Target, an SCP2 domain-containing protein: MISTKAVKPTLQLAYVKLMMDVVGRGLVMASQVDTEIQEEVSKFPVHFVLSMNVFPNGPAFFARVTEDKQLELLKRAERKPDLTITFKHVTHAFLVFSFQESTAQAFANDRMIADGDVSAAIRLVRCLNKMESLILPKLVASLAVKEYPTELTLKEKFNEAANIYLKVAKSYFKRSA

Starting design, a 76-residue minibinder: MSKYEKIREELKSKGLDDAEDYILFAYIYVKNKKPDLSKEEREKKFSKFNSMSPKELEEYFKNPDKVDEFFKEILA

This is the structural model for those sequences.
């Protein structure tokens, strides 16, 4: 568990920027190969647009449900997303993305806001929880054996962790397909 | 049929009937529909359930009558 008091705000922001990108790409990959996540995504309308972001102008991703009932990333939303999940502060996103707080607890603690259909928000949370539950044990094991050299490389340590996360996710989802 | 039973049945028809689904629905619903409640007032409404472990919550929400009571208590 990484203490928010031990991590400077600029490093929290760097981590959240990286993990927002990793989560967006992870959801897209999972929507292509994981049966449980495919089932959840199939319940969204075709062309449904969802987004996750940090208020006010922090890290974000946008995704759209394709005609094949998969997710694809958007560089920007052409219109207001049908569902937006907003973290009120970068520290709140840091807690969730470093697995220190569940998404349900983040809503309970007023750290996350859902704008859109409530059932759609729950469905997105189920997708995130499934992706996390499949990947987190292997990610923790991989990070535990990784050796990191210096303080200036702390941002590089976060980048390496995100790359490990993606490699673990790609490996798992390829095998479950 | 009460409105709370209708909410539970609608969630069930969508496959959103785990204990976490019910809790999350309630948090989002109260936040969206009762914006005048302070954070402290919301925490008071959920305090009983916030003190439960995941196992206790699963056991509690196995009973549809308990789900309906939960919605009545929280969403009213």
């Amino acid at each position: 568990m990484i203490s928010t008091k031990a991590v400077k705000p600029t490093l929290q922001l760097a981590y959240v920027k990286l993990m927002m990108d990793v989560v967006g790409r992870g959801l897209v990959m999972a929507s292509q190969v994981d049966t449980e996540i495919q089932e959840e995504v199939s319940k969204f309308p075709v062309h449904f647009v969802l987004s996750m972001n940090v208020f006010p102008n922090g890290p974000a991703f946008f995704a759209r449900v394709t005609e094949d009932k998969q997710l694809e990333l958007l560089k920007r939303a052409e219109r207001k997303p049908d569902l937006t999940i907003t973290f009120k502060h970068v520290t709140h996103a840091f807690l969730v993305f470093s697995f220190q707080e569940s998404t349900a607890q983040a809503f309970a603690n007023d750290r996350m806001i859902a704008d859109g259909d409530v059932s759609a928000a729950i469905r997105l949370v189920r997708c995130l929880n499934k992706m996390e539950s499949l990947i987190l044990p292997k990610l923790v094991a991989s990070l535990a054996v990784k050796e990191y050299p210096t303080e200036l490389t702390l941002k590089e340590k976060f980048n390496e962790a995100a790359n490990i996360y993606l490699k673990v996710a790609k490996s798992y989802f390829k095998r479950s397909a | 049929m009460s409105k709370y039973e209708k909410i539970r049945e609608e969630l069930k028809s969508k496959g959103l009937d785990d204990a976490e689904d019910y809790i999350l629905f309630a948090y989002i619903y109260v936040k969206n529909k009762k914006p005048d409640l302070s954070k402290e007032e919301r925490e008071k409404k959920f305090s009983k359930f916030n003190s439960m472990s995941p196992k206790e919550l699963e056991e509690y929400f196995k009973n549809p009558d308990k789900v309906d009571e939960f919605f009545k208590e929280i969403l009213a």

The site was a largely helical, hydrophobic patch of the target (Ala104, Phe107, Ala108, Val118, Ile122 and Val125), bordered by polar residues including Asp110, Ser119, Arg123 and Arg126. Binder helix 2 lay against it, supported by helices 1 and 3 and a loop. All structures and outcomes described here were computed, not measured.

In trial 1, N32R made the binder far superior to the starting design in predicted binding. Binder Asn32, on helix 2, had only grazed target Ala114 and Val118, whereas arginine hydrogen-bonded to the backbone of target Ala114 and Gly116. The longer side chain probably brought its donor groups within reach. This variant became the current lead.

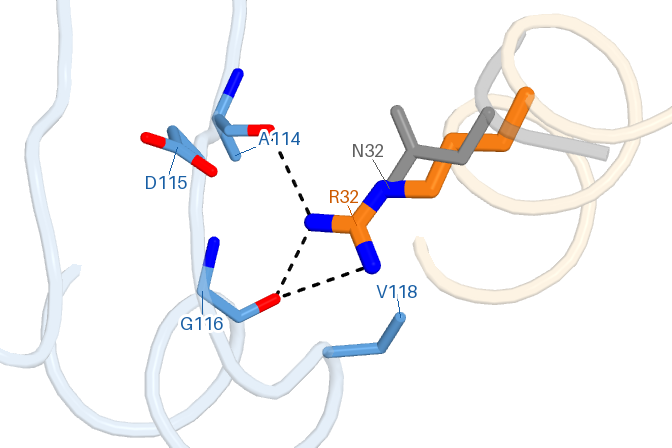
N32R with target Ala114, Asp115, Gly116 and Val118, showing the old side chain in gray, the new one in orange and target residues in blue. Throughout, dashed lines are the polar contacts of just the one model drawn; the description keeps to bonds found in a majority of the models.

In trial 2, variant D21R had far lower predicted affinity than the current lead. Binder Asp21, on helix 2, had rested against target Ile122 and formed a salt bridge with target Arg126. The variant could not be placed reliably, plausibly because an attractive charge pair had become a repulsive one.

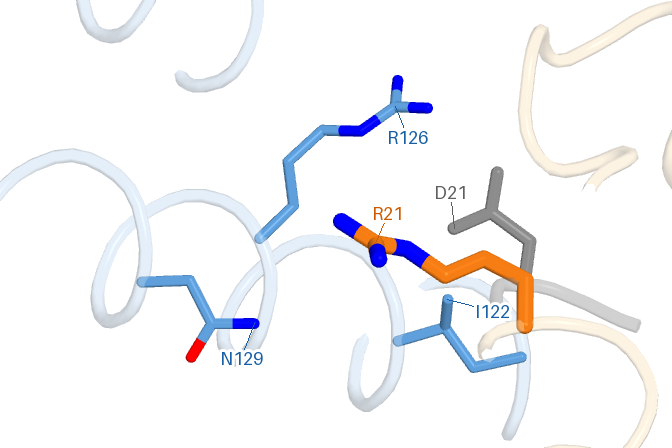
D21R with target Ile122, Arg126 and Asn129.

With L16F, in trial 3, the binder was expected to bind less strongly. Phenylalanine kept the contacts of the binder's loop residue Leu16 with target Ser119, Ile122, Arg123 and Arg126. Among other shifts, however, binder Ile28 lost contact with target Phe107, suggesting that the bulkier ring disturbed the fit elsewhere.

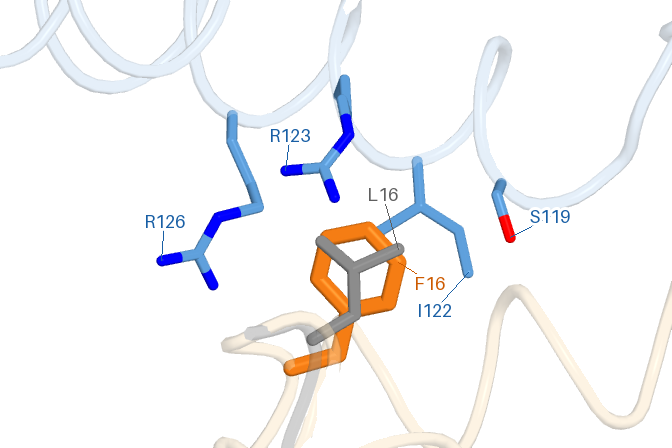
L16F with target Ser119, Ile122, Arg123 and Arg126.

In trial 4, K14A left the binder inferior to the current lead in modelled binding. Alanine preserved this helix 1 residue's backbone hydrogen bond to target Arg123 but lost the lysine's packing and hydrogen bond with target Ser119, the likely source of the decline.

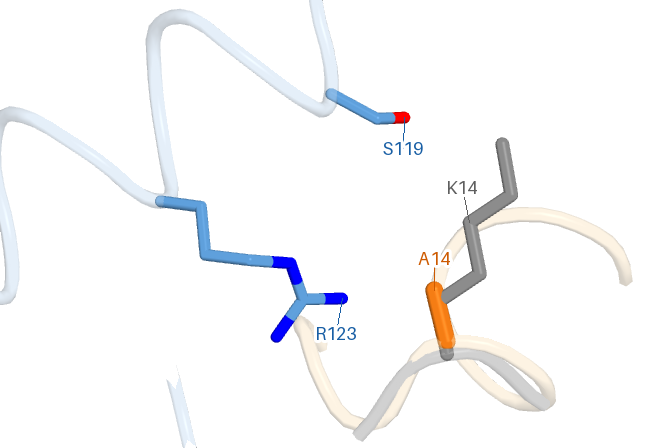
K14A with target Ser119 and Arg123.

In trial 5, the computed affinity of variant L16Y was far lower. No dependable binding arrangement emerged, so contacts could not be compared. A large ring with a polar hydroxyl may have been unsuited to the space binder Leu16 filled beside target Ile122.

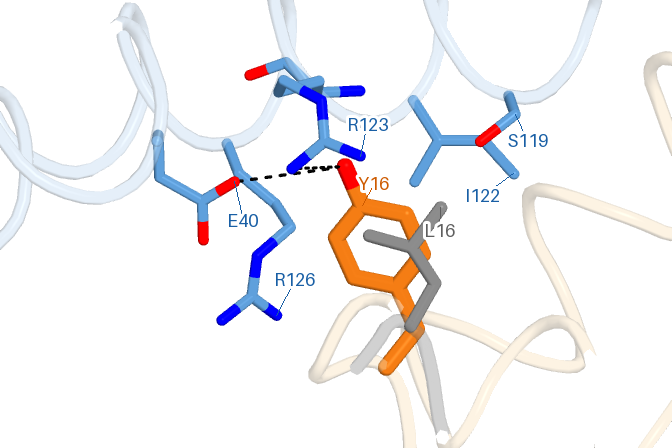
L16Y with target Glu40, Ser119, Ile122, Arg123 and Arg126.

With I23L, in trial 6, the binder was predicted to bind more strongly. Neither side chain at this helix 2 position touched the target consistently, so the effect was presumably indirect, perhaps a reseating of the helix. Binder Glu20 and Leu24 gained contact with target Ala104, and Glu20 gained a hydrogen bond to target Asn129. On binder helix 3, Lys39 moved away from target Asn109 and the like-charged Arg111, and Arg42 lost its salt bridge to target Asp110. The current lead now carried N32R and I23L.

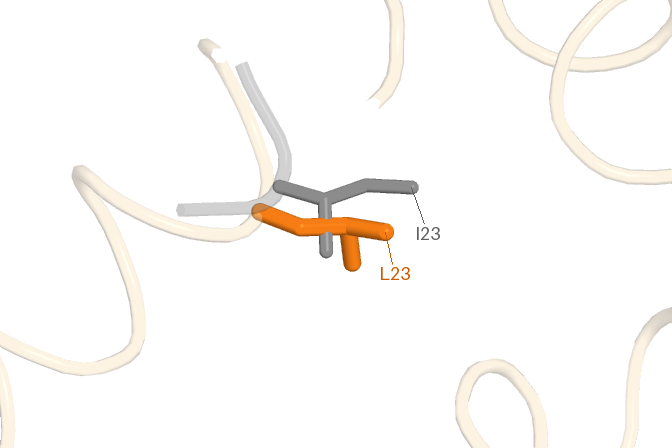
I23L, with no target residue near enough to be drawn.

In trial 7, L16V made predicted binding far inferior to that of the current lead. Valine still met target Ser119 and Ile122 but no longer Arg123 or Arg126, and the contacts just gained by binder Glu20 and Leu24 disappeared. A new salt bridge from binder Lys14 to target Asp117 evidently did not compensate for the shorter side chain.

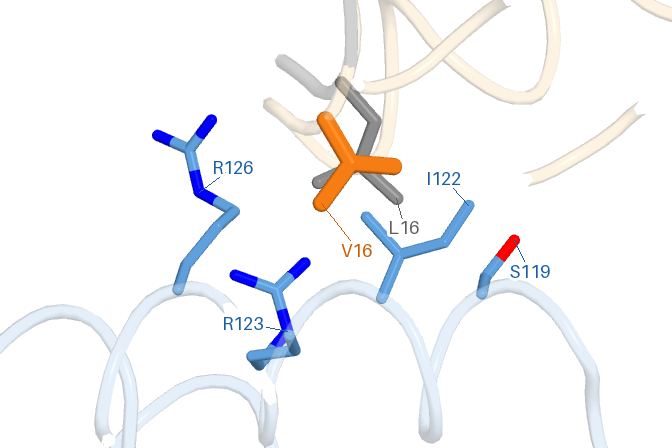
L16V with target Ser119, Ile122, Arg123 and Arg126.

In trial 8, variant L16H had far lower modelled affinity. Histidine hydrogen-bonded to target Ser119 but lost contact with target Arg126. Meanwhile, binder Lys14 lost its own bond to Ser119, and binder Leu24 parted from target Ile122. A polar ring appeared to be a poor substitute for leucine's aliphatic shape.

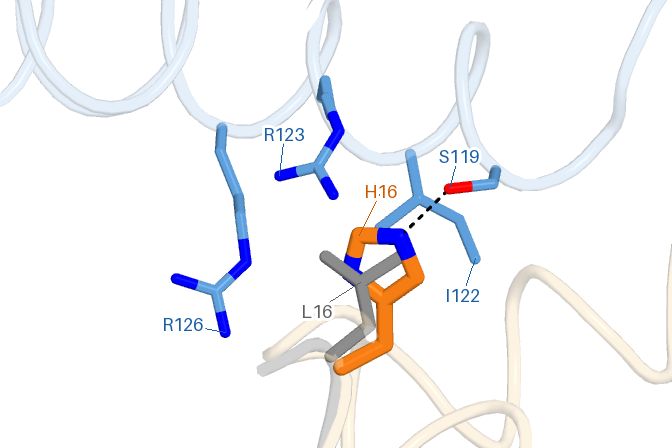
L16H with target Ser119, Ile122, Arg123 and Arg126.

With L11F, in trial 9, the binder was expected to bind about as strongly. Binder Leu11, on helix 1, had only brushed target Ser119 and Ile122, and phenylalanine made no persistent contact. Although binder Leu16 lost its packing with Ile122, position 11 seemed peripheral. The change was not kept.

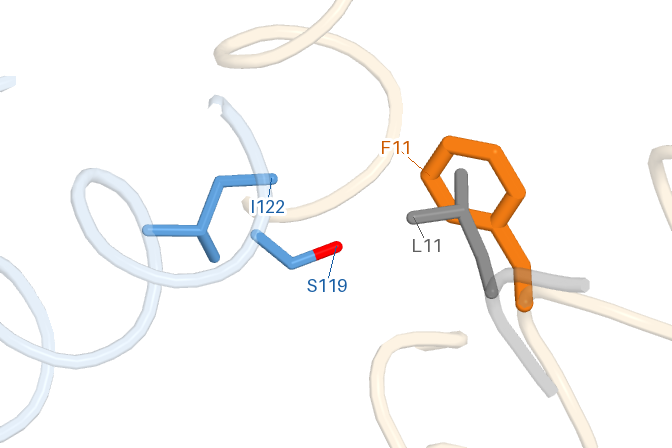
L11F with target Ser119 and Ile122.

In trial 10, L16Y, now in a design carrying I23L, left predicted binding far inferior. Binder Leu16 had nestled against target Ser119, Ile122, Arg123 and Arg126, but the tyrosine variant again could not be positioned with confidence, consistent with a mismatch in size and polarity.

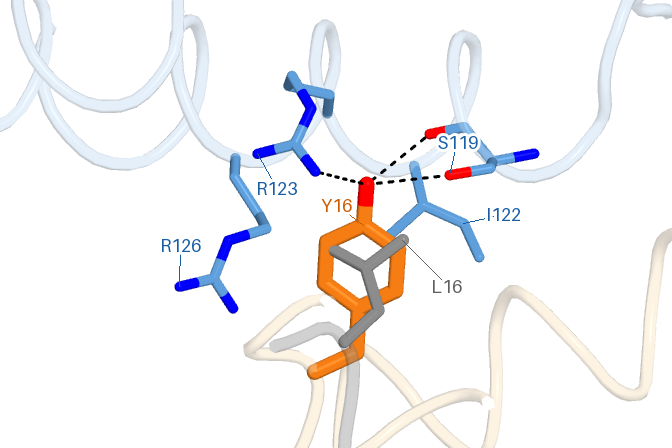
L16Y with target Ser119, Ile122, Arg123 and Arg126.

In trial 11, variant R42V showed far lower computed affinity. From helix 3, binder Arg42 had hydrogen-bonded to the backbone of target Phe107 and lain against target Asp110. Valine, short and lacking a side-chain donor, merely skimmed target Ala108, which probably accounted for the drop.

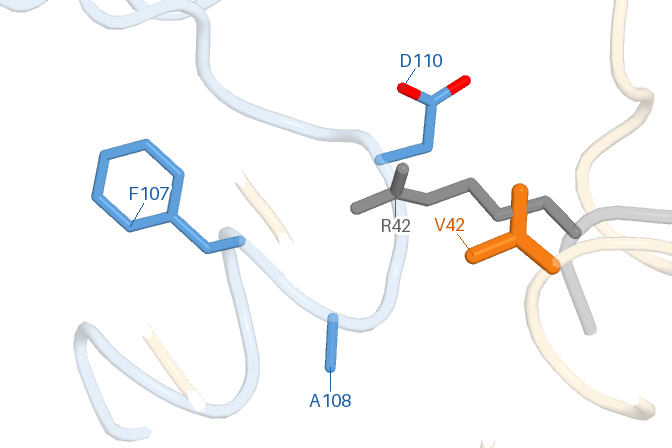
R42V with target Phe107, Ala108 and Asp110.

With F25L, in trial 12, the binder was predicted to bind about as well as the current lead. Leucine maintained this helix 2 position's contact with target Val118, which binder Tyr29 now also touched, although binder Glu20 and Leu24 left target Ala104. An aromatic ring seemed dispensable here. The change was not carried forward.

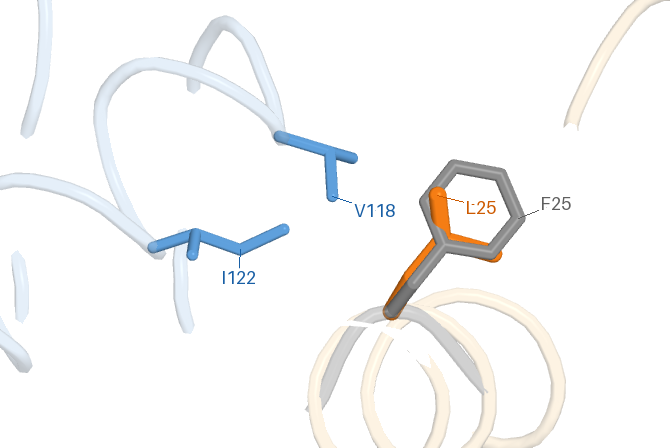
F25L with target Val118 and Ile122.

In trial 13, L24Y made the binder inferior in modelled binding. Binder Leu24, on helix 2, had sat amid target Ala104, Phe107, Ile122 and Val125. Tyrosine reached target Thr103 and hydrogen-bonded to the Ala104 backbone, but gave up Ile122, while binder Glu20 lost target Ala104 and Asn129. The new bond apparently did not offset a poorer fit in the hydrophobic centre.

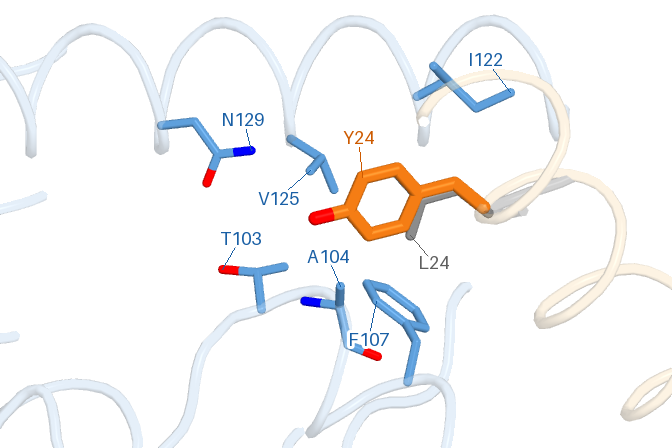
L24Y with target Thr103, Ala104, Phe107, Ile122, Val125 and Asn129.

In trial 14, variant Y27Q had lower predicted affinity. Binder Tyr27, on helix 2, had covered target Phe107 and Ala108, while glutamine touched only Ala108. Binder Glu20 and Leu24 also lost contacts, and these losses presumably outweighed gains on helix 3, including a restored salt bridge from binder Arg42 to target Asp110.

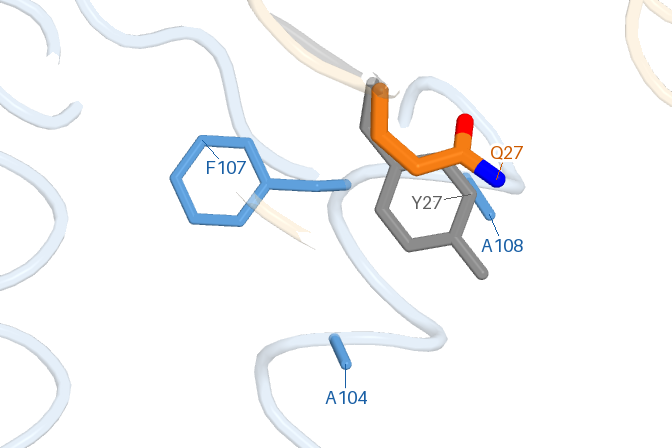
Y27Q with target Ala104, Phe107 and Ala108.

With K14L, in trial 15, the binder was expected to bind far less strongly. Like alanine, leucine kept the backbone bond to target Arg123 and lost the interactions with target Ser119, again suggesting a need for a side-chain hydrogen bond. The contacts did not explain why leucine cost more.

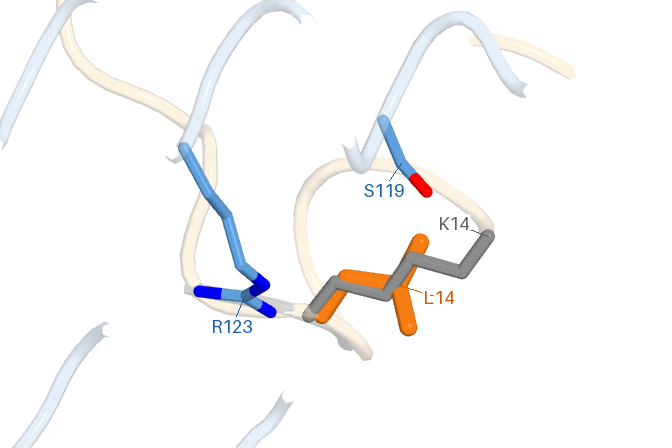
K14L with target Ser119 and Arg123.

In trial 16, Y27F left computed binding inferior to that of the current lead. Phenylalanine lay against target Phe107 and Ala108 just as tyrosine had. The hydroxyl therefore seemed to matter, though the contacts did not reveal why.

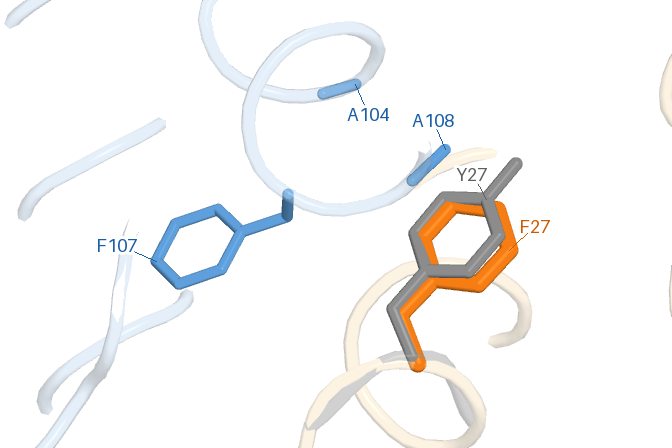
Y27F with target Ala104, Phe107 and Ala108.

In trial 17, variant K31R had similar predicted affinity. At this helix 2 position, both side chains formed a salt bridge with target Asp110 and lay near the positively charged target Lys88. Either cation appeared to serve, and lysine was retained.

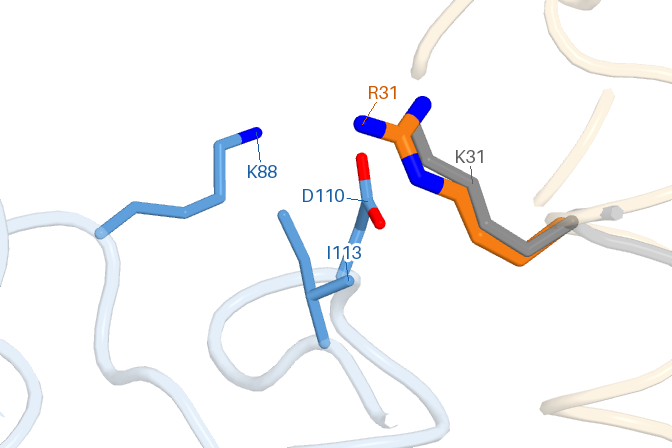
K31R with target Lys88, Asp110 and Ile113.

With R32Q, in trial 18, the binder was expected to bind about as strongly. Glutamine preserved the hydrogen bonds to the backbone of target Ala114 and Gly116, with some rearrangement of nearby packing. Since the shorter asparagine had not made these bonds, reach and hydrogen bonding probably mattered more than charge. Arginine was retained.

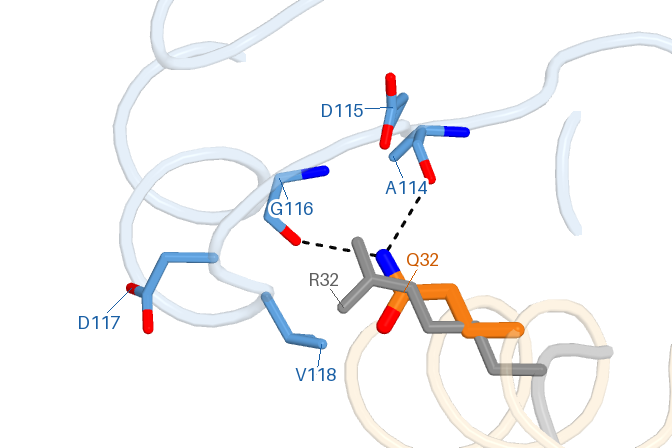
R32Q with target Ala114, Asp115, Gly116, Asp117 and Val118.

The best design overall carried N32R and I23L, had a confidently modelled interface and was predicted to bind far better than the starting design.

Final design: MSKYEKIREELKSKGLDDAEDYLLFAYIYVKRKKPDLSKEEREKKFSKFNSMSPKELEEYFKNPDKVDEFFKEILA

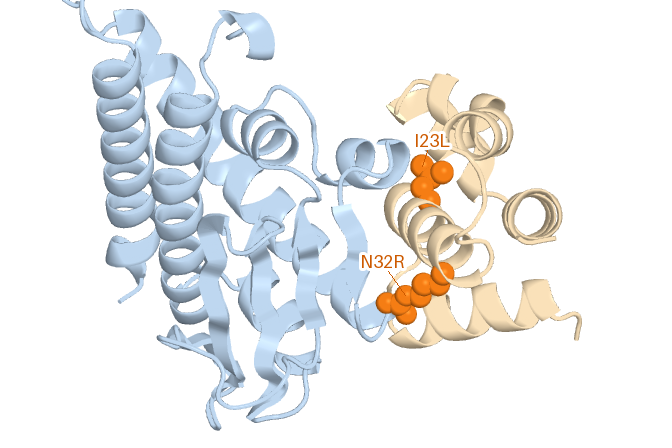
The final complex, with the target in pale blue, the binder in pale orange and the side chains changed by I23L and N32R as orange spheres.

Overall, the predictions favored a hydrophobic face on binder helix 2, with Leu24 in the centre of the target patch, Tyr27 over target Phe107 and Ala108, and phenylalanine or leucine at position 25 beside target Val118. Binder Ile28, never varied, completed this face. Leucine was preferred at binder position 23, apparently indirectly, and surpassed every replacement tried at loop position 16. Around this core, the predictions favored polar binder side chains of suitable reach or charge: Lys14 for target Ser119, Asp21 for target Arg126, lysine or arginine at 31 for target Asp110, arginine or glutamine at 32 for the target backbone at Ala114 and Gly116, and Arg42 for the target backbone at Phe107. They argued against a positive charge at binder position 21, rings at 16 or 24, a shorter side chain at 16, replacing Tyr27 with glutamine or phenylalanine, and nonpolar residues at 14 or 42.